Shaping a minibinder against sulfopyruvate decarboxylase

The starting design was a helical minibinder of 73 residues, set against the alpha subunit of sulfopyruvate decarboxylase from Nitrospirota. All structures and outcomes here came from a model's predictions, not from measurements.

Target sequence: MIESDVFVQALENLGVNFFTGVPDSLLGGIIEELLTRKLYTPAVREDEAVAMAAGAYMAGKVSAVLMQNSGLGTALNTLISLNMIYRQPCILLVSWRGFEGKDAPEHLVMGETMPQLLDTMRIPHRTLSEPTMMDDLRWVGQTVMKQRIPVALLIKKGIIKGLHP

Starting design: MAYSKKERKEFLKNGEDNYKKVDSEDANEVIKALKAIDLDAPLEEGIVKGLELKKDVTKFLENHPKYIDEVFS

Structure prediction before any mutation:
Amino acid sequence: MIESDVFVQALENLGVNFFTGVPDSLLGGIIEELLTRKLYTPAVREDEAVAMAAGAYMAGKVSAVLMQNSGLGTALNTLISLNMIYRQPCILLVSWRGFEGKDAPEHLVMGETMPQLLDTMRIPHRTLSEPTMMDDLRWVGQTVMKQRIPVALLIKKGIIKGLHP
Amino acid sequence: MAYSKKERKEFLKNGEDNYKKVDSEDANEVIKALKAIDLDAPLEEGIVKGLELKKDVTKFLENHPKYIDEVFS
Repeated sequence: MIESDVFVQALENLGVNFFTGVPDSLLGGIIEELLTRKLYTPAVREDEAVAMAAGAYMAGKVSAVLMQNSGLGTALNTLISLNMIYRQPCILLVSWRGFEGKDAPEHLVMGETMPQLLDTMRIPHRTLSEPTMMDDLRWVGQTVMKQRIPVALLIKKGIIKGLHP
Repeated sequence: MAYSKKERKEFLKNGEDNYKKVDSEDANEVIKALKAIDLDAPLEEGIVKGLELKKDVTKFLENHPKYIDEVFS
């Protein structure tokens, strides 16, 4: 498991300096670490979070947005019509609820279909792996900076040490 | 990593040019919102402008569901 403070420090070292989103229990350790560092600006909804990230980009920030995979559905219209078209970049830190059917029933369909949804939105994405964490983060950072669109890092249950339900 | 002001300014013009292809009041409101963005403003003002732009774009798409197909391609 990756320690939450190691993960957050690696994002800051890359230059990420604005963090927003909607909490999810799989991201609880990351959120707690961000709160400790006074880096977290909460949003009420995922579509507002990605719009806030666009605004932060306009102010010169490098943004990360935290959400569970169902939040991609909430943010879909805004991701396509604002972030993608206007090239308003942000790093999406997306918890993968329902991966391999291992979650509550309400997460199973989105857990199966999330990669296809991201591909349909033309959002580049990579799944975080502990042995390759630094390479995954470098890829995300390079891609978001070059393409100036949302780029997603997908986070499975058990990859980052965090709070349990 | 950091985004330059020049890079941030360029995308605003590209976005504005896309909406000029649609001659409507809703498109004019999005263009007006883009022109009101001050890249030197503090973070809090930037966040507000991002949320305002989201509203204008959402309203535009409610009235122009084919926008991406007609303008983007």

The binder's opening loop and first helix lay against target Y57, M58 and their neighbours, with binder E7 forming a salt bridge to target R148. Its third helix ran past target F18, M52 and S81, pairing binder K54 with target D47, and its fourth reached target I85. Each trial altered the best design so far, called the parent.

Trial 1, A2I/Y3Q, ranked worse. Binder position 2 stayed peripheral, while glutamine at 3 traded the tyrosine's packing against target V62, P89 and M145 for a hydrogen bond to R148. That bond probably could not replace a ring covering a hydrophobic patch.

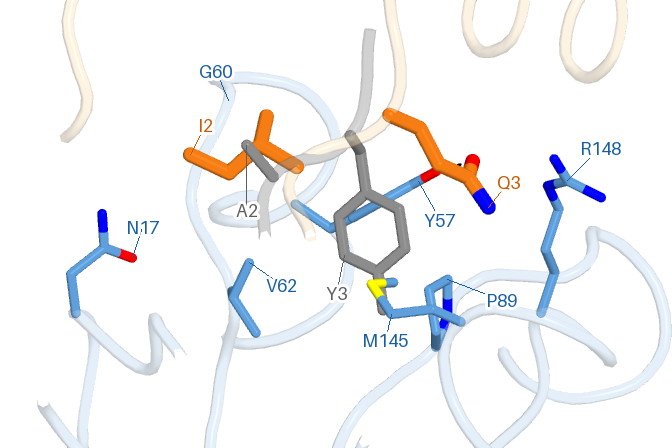
Y3Q and A2I, with old side chains in gray and new ones in orange, near target Y57, V62, M145 and R148 in blue. Dashes in these pictures mark polar contacts in a single prediction; a bond that most other predictions lack is treated as absent in the text.

In trial 2, G46L/L61F strengthened the modelled interaction and became the parent. Glycine at 46 had only grazed target G55, whereas leucine reached M58 and A59. Phenylalanine at 61 kept the contact with target S81. Filling the gap at 46 seemed the likelier benefit, though the swaps were not separated.

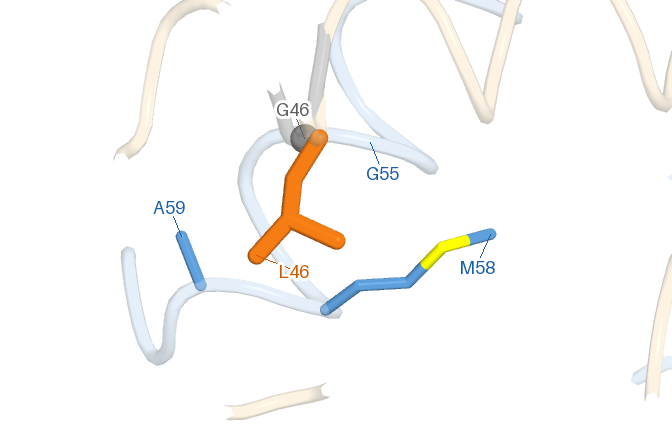
G46L beside target G55, M58 and A59.

Trial 3, F11S/T58N, was predicted to be tolerated, without a gain, so the parent stayed. Serine gave up the ring's packing against target M58, Y86 and Q88 but hydrogen-bonded to Y57 and the R87 backbone, while asparagine bonded to target N77. These polar contacts may have offset the loss.

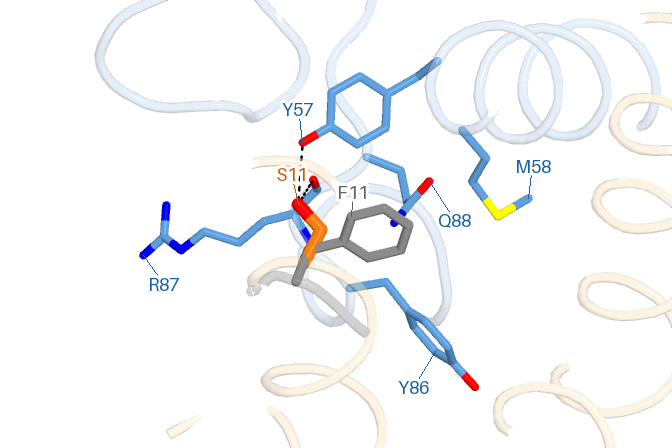
F11S among target Y57, M58, Y86, R87 and Q88.

With Y3G/L46F, trial 4 ranked far worse. The model could not place this binder reliably. Glycine removed the ring that had covered target V62, P89 and M145, and phenylalanine may have been too bulky beside target M58.

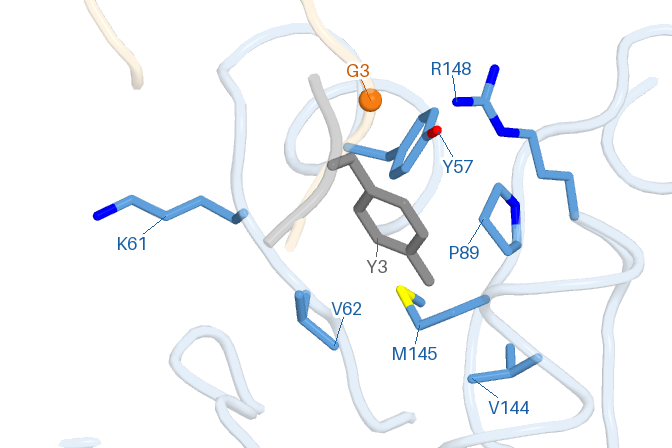
Y3G near target Y57, V62, P89 and M145.

Trial 5, G15A/K54F, ranked about level and was not kept. Alanine added packing against target Y86. Phenylalanine lay against target D47, A51 and T78, as lysine had, but without the salt bridge, suggesting that this charge pair was dispensable or its loss compensated.

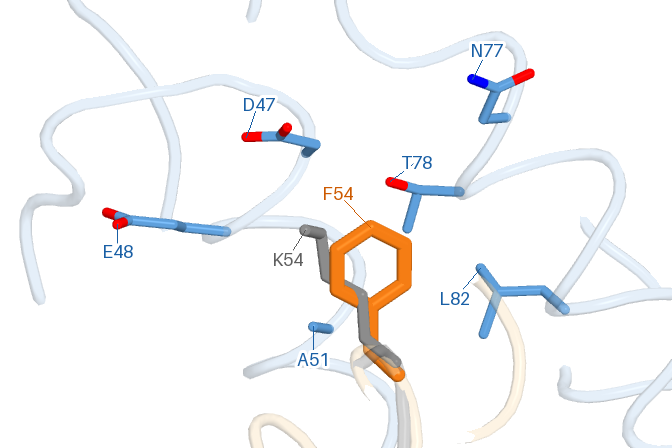
K54F beside target D47, A51 and T78.

Trial 6 combined I37L/L46K/L53R and was far less likely to bind, by the model. No dependable pose emerged. The old side chains had met target M58, A59 and L82, so bringing two positive charges to that nonpolar surface was a plausible cause.

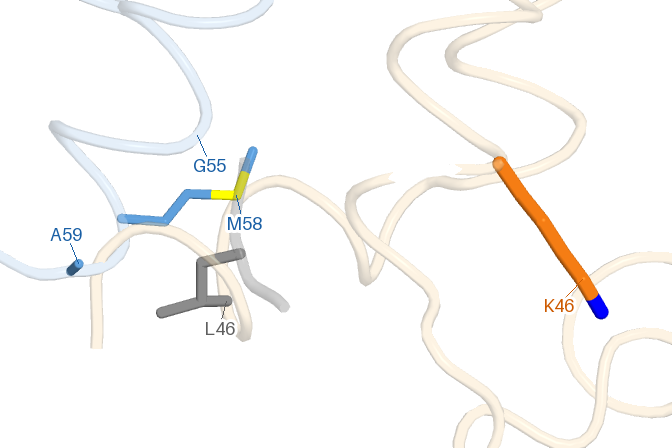
L46K, overlaid on the parent's pose, near target G55, M58 and A59.

The V30I/L34R swaps of trial 7 weakened the modelled interaction. Neither position had touched the target consistently; now isoleucine brushed target Y86 and arginine rested against it. The added contacts did not explain the decline.

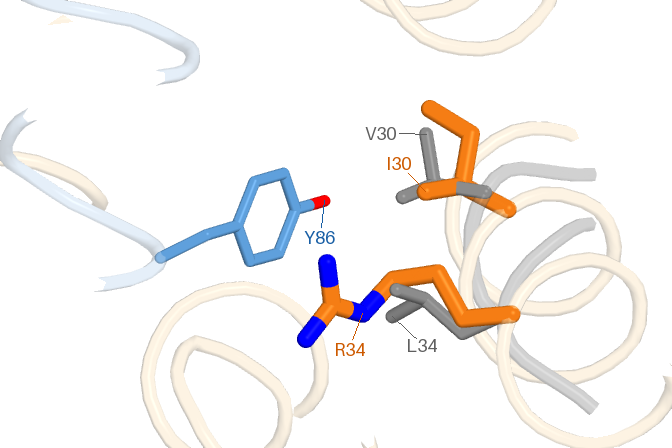
L34R and V30I near target Y86.

Trial 8, G15S/L46I, ranked far worse. The binder's placement became uncertain. Isoleucine branches closer to the backbone than leucine and may have fitted poorly against target M58 and A59, although the serine near target Y86 could also have been responsible.

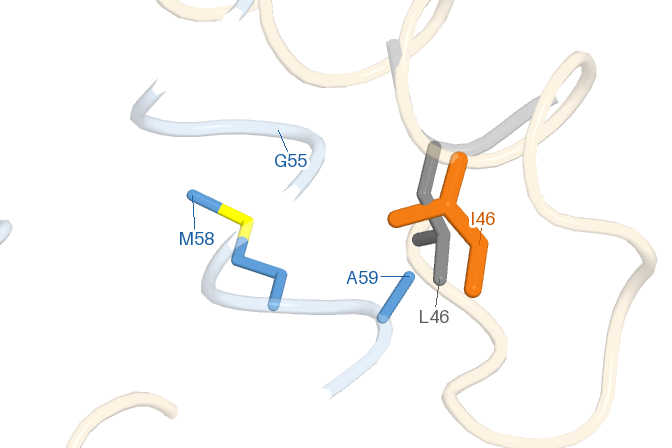
L46I beside target G55, M58 and A59.

In trial 9, F11R/E29K/T58D was predicted to be advantageous and was carried forward. Aspartate hydrogen-bonded to target N77, which threonine had scarcely reached, and binder position 29 stayed off the interface. Arginine left the phenylalanine's contacts to lie against target R87, close to the like charge of R148. These mixed changes did not single out a cause.

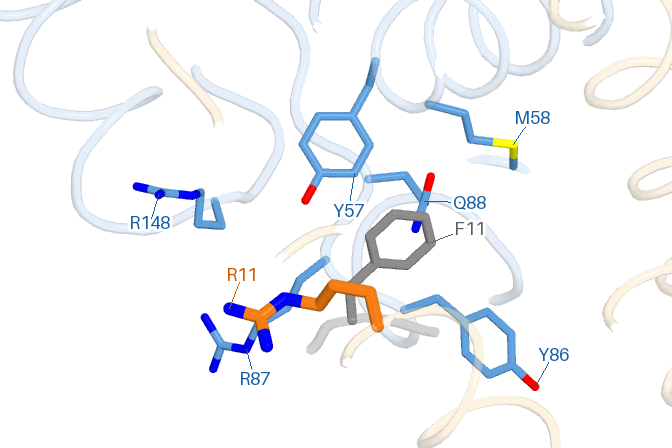
F11R among target M58, Y86, R87 and R148.

Trial 10, Y3L/N18Y, made the modelled interaction much weaker. The new tyrosine at 18 met target I85, but leucine at 3 retained only target Y57 from a broad patch. As with glutamine and glycine, losing the ring was the likely cost; hydrophobicity alone seemed insufficient.

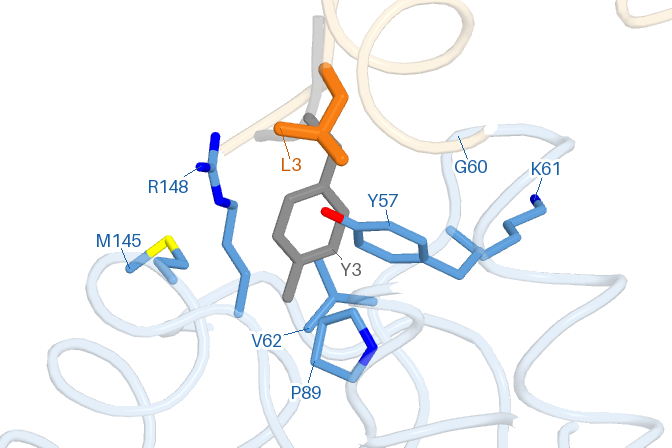
Y3L near target Y57, V62, P89 and M145.

For I37T/L53Y/F72L, in trial 11, the ranking was far worse. With no reliable pose, only the old contacts offered clues: the replaced residues had covered target M58, L82, I85 and Y86, so several hydrophobic contacts may have been disturbed together.

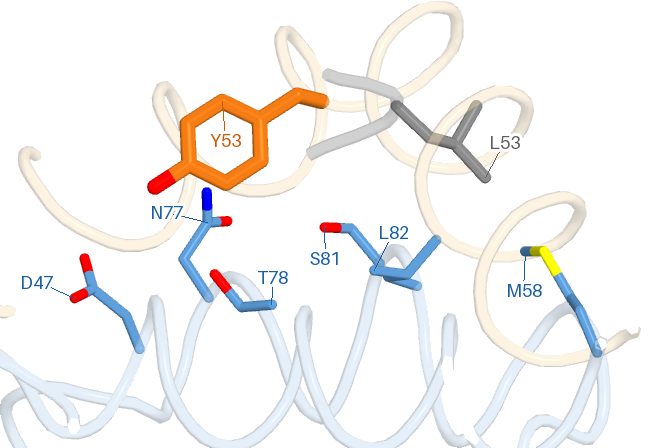
L53Y, overlaid on the parent's pose, near target M58, T78, S81 and L82.

Trial 12, L39K/F72L, was predicted to be very damaging. Lysine nearly lost touch with target M58, and binder residue 72 moved from target I85 and Y86 to R122. New hydrogen bonds from binder N18 and Y19 also suggested a shifted pose.

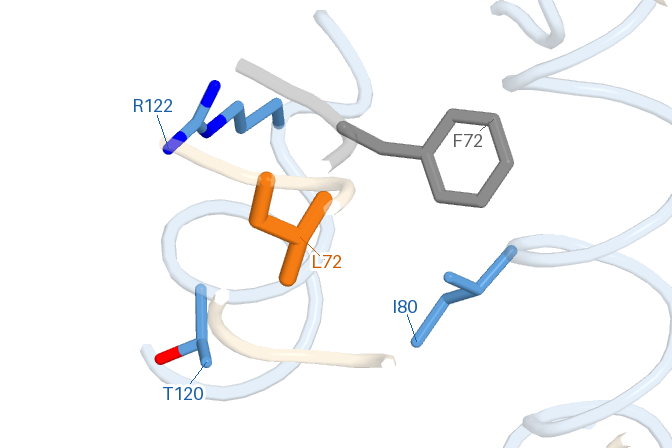
F72L, with the parent overlaid on the new pose, near target I80, T120 and R122.

Trial 13, N14L/V57G, ranked better and supplied the next parent. Leucine reached target R87, where asparagine had made no lasting contact, while glycine gave up target S81. Binder R11 also gained packing against target Y57 and a hydrogen bond to the R87 backbone. A closer fit along the first helix may have outweighed losses along the third.

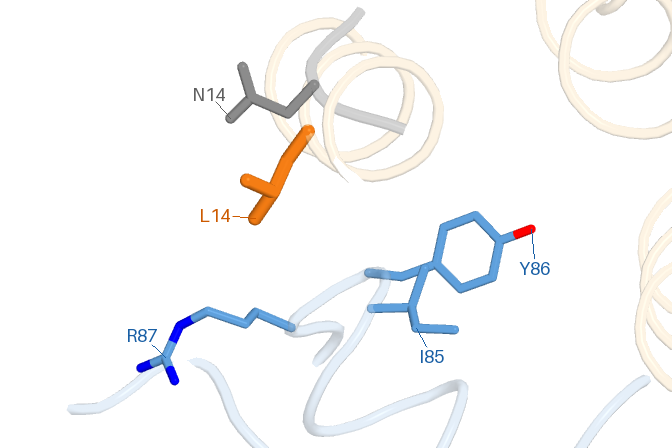
N14L beside target I85, Y86 and R87.

With R11I/L14V in trial 14, the modelled interaction became much weaker. Both residues still touched target R87, but the arginine's hydrogen bonds to the target backbone at R87 and R148 vanished. That loss probably mattered, and both replacements also tend to suit helices less well.

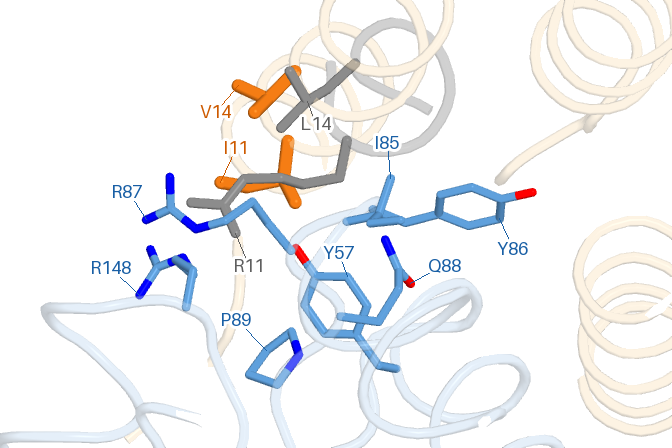
R11I and L14V near target Y57, R87 and R148.

Trial 15, E7A/I47K/L51M, ranked far below the parent. Alanine removed the salt bridge to target R148, and lysine kept target F18 but lost M52. Methionine preserved the leucine's partners, making the other two swaps the likelier causes.

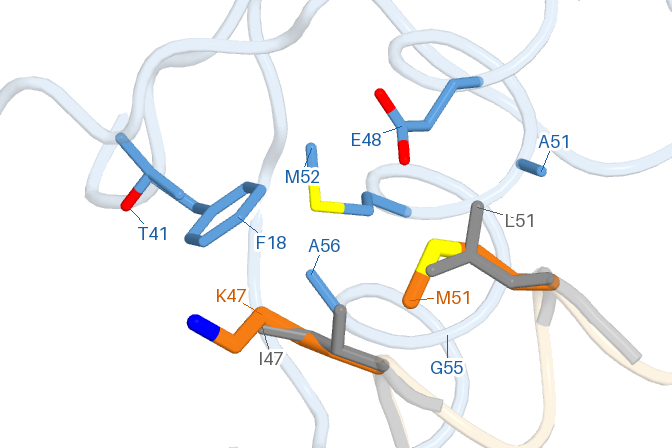
I47K and L51M near target F18, E48 and M52.

In trial 16, R8K/R11L/N18L left the design much less likely to bind, by the model. Lysine still hydrogen-bonded to the target backbone, but the leucines lost the bonds to it at R87, R148 and I85. This edge of the site appeared to reward polar groups that could reach the main chain.

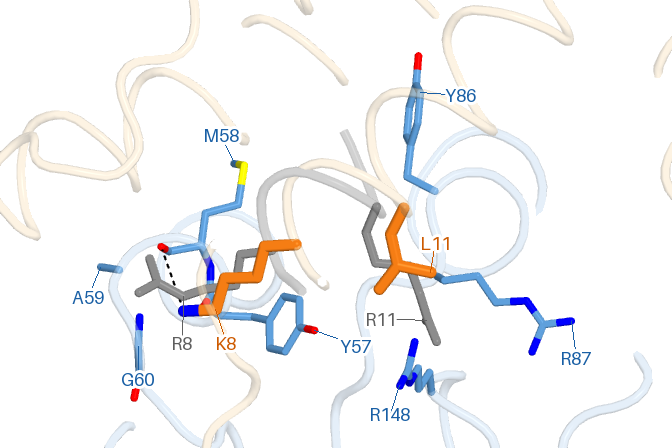
R11L and R8K among target Y57, M58, R87 and R148.

Trial 17, L14Y/L39Y/Y67V, ranked far worse. Tyrosine at 14 hydrogen-bonded to target R87, but binder R11 lost its bonds to the target backbone, perhaps displaced by its larger neighbour. Tyrosine at 39 still met target M58, while valine no longer reached target I85.

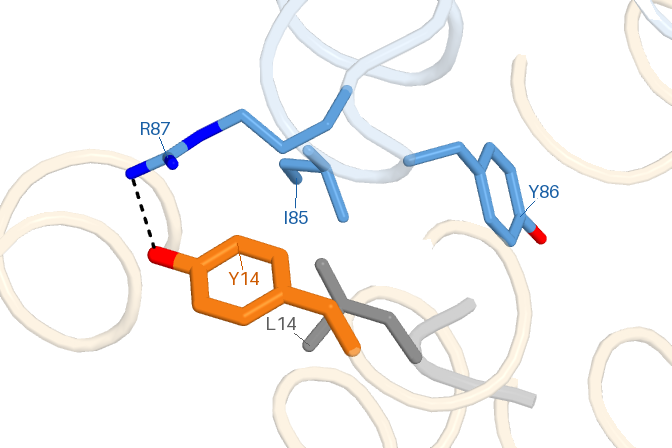
L14Y beside target I85, Y86 and R87.

Trial 18, R11F/L46G, was predicted to be highly damaging. Restoring these starting residues removed both the arginine's hydrogen bonds to the target backbone and the leucine's packing against target M58 and A59. Either loss could have driven the result.

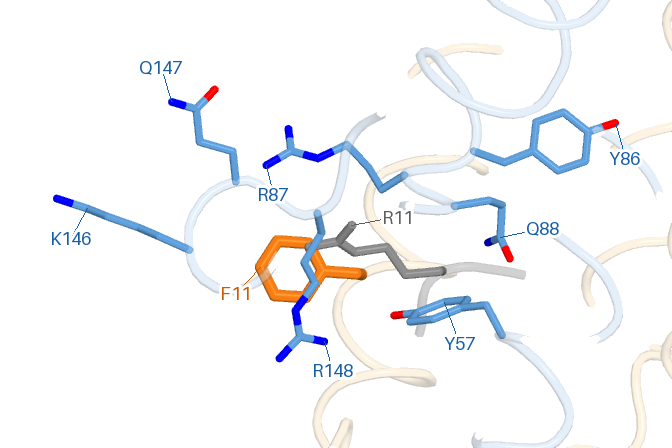
R11F near target Y57, R87 and R148.

In trial 19, E7N/R8Q/L34W greatly weakened the modelled interaction. Tryptophan spread from target Y86 onto M58, L82 and Q88. However, asparagine lost the salt bridge to target R148, and glutamine exchanged a bond to the target M58 backbone for one to Q88. The extra packing apparently could not compensate.

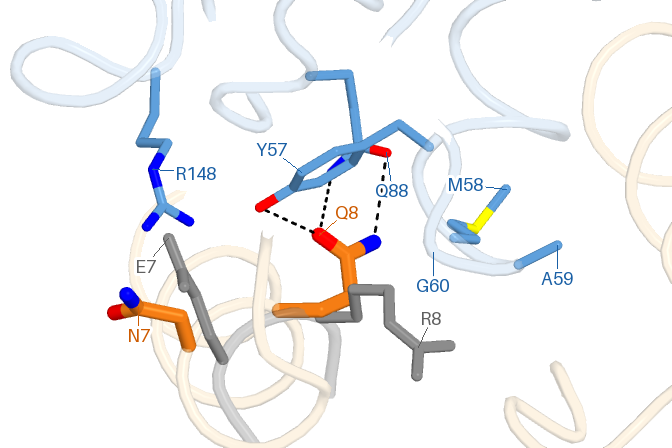
R8Q and E7N near target Y57, M58, Q88 and R148.

The best design came from trial 13 and carried F11R/N14L/E29K/G46L/V57G/T58D/L61F. It ranked far better than the start, and its interface was predicted with confidence.

Final design: MAYSKKERKERLKLGEDNYKKVDSEDANKVIKALKAIDLDAPLEELIVKGLELKKDGDKFFENHPKYIDEVFS

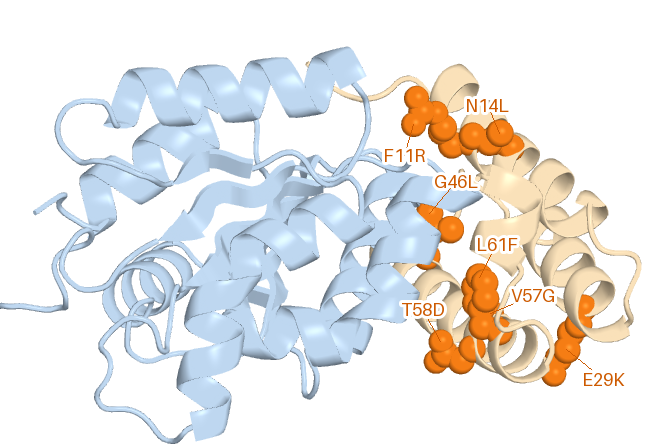
The whole final complex, with the target pale blue, the binder pale orange and side chains that differ from the start as orange spheres.

Because swaps always came in groups, the lessons for single positions remained inferences. The predictions favored an aromatic ring at binder position 3, spread over target Y57, V62, P89 and M145, and leucine at binder 46 against target M58 and A59. Along the binder's first helix, they favored E7 paired with target R148, R8, R11 and N18 bonding to the target backbone, and L14 beside target R87. Hydrophobic side chains completed the fit, with binder I37 and L39 around target M58, binder I47 on target F18 and M52, and binder Y67 and F72 on target I85.

The changes to avoid, by the model, were removing the ring at binder 3, altering the leucine at 46, making 11 nonpolar once its hydrogen bonds had formed, neutralizing 7, and placing charge at 39, 46 or 47.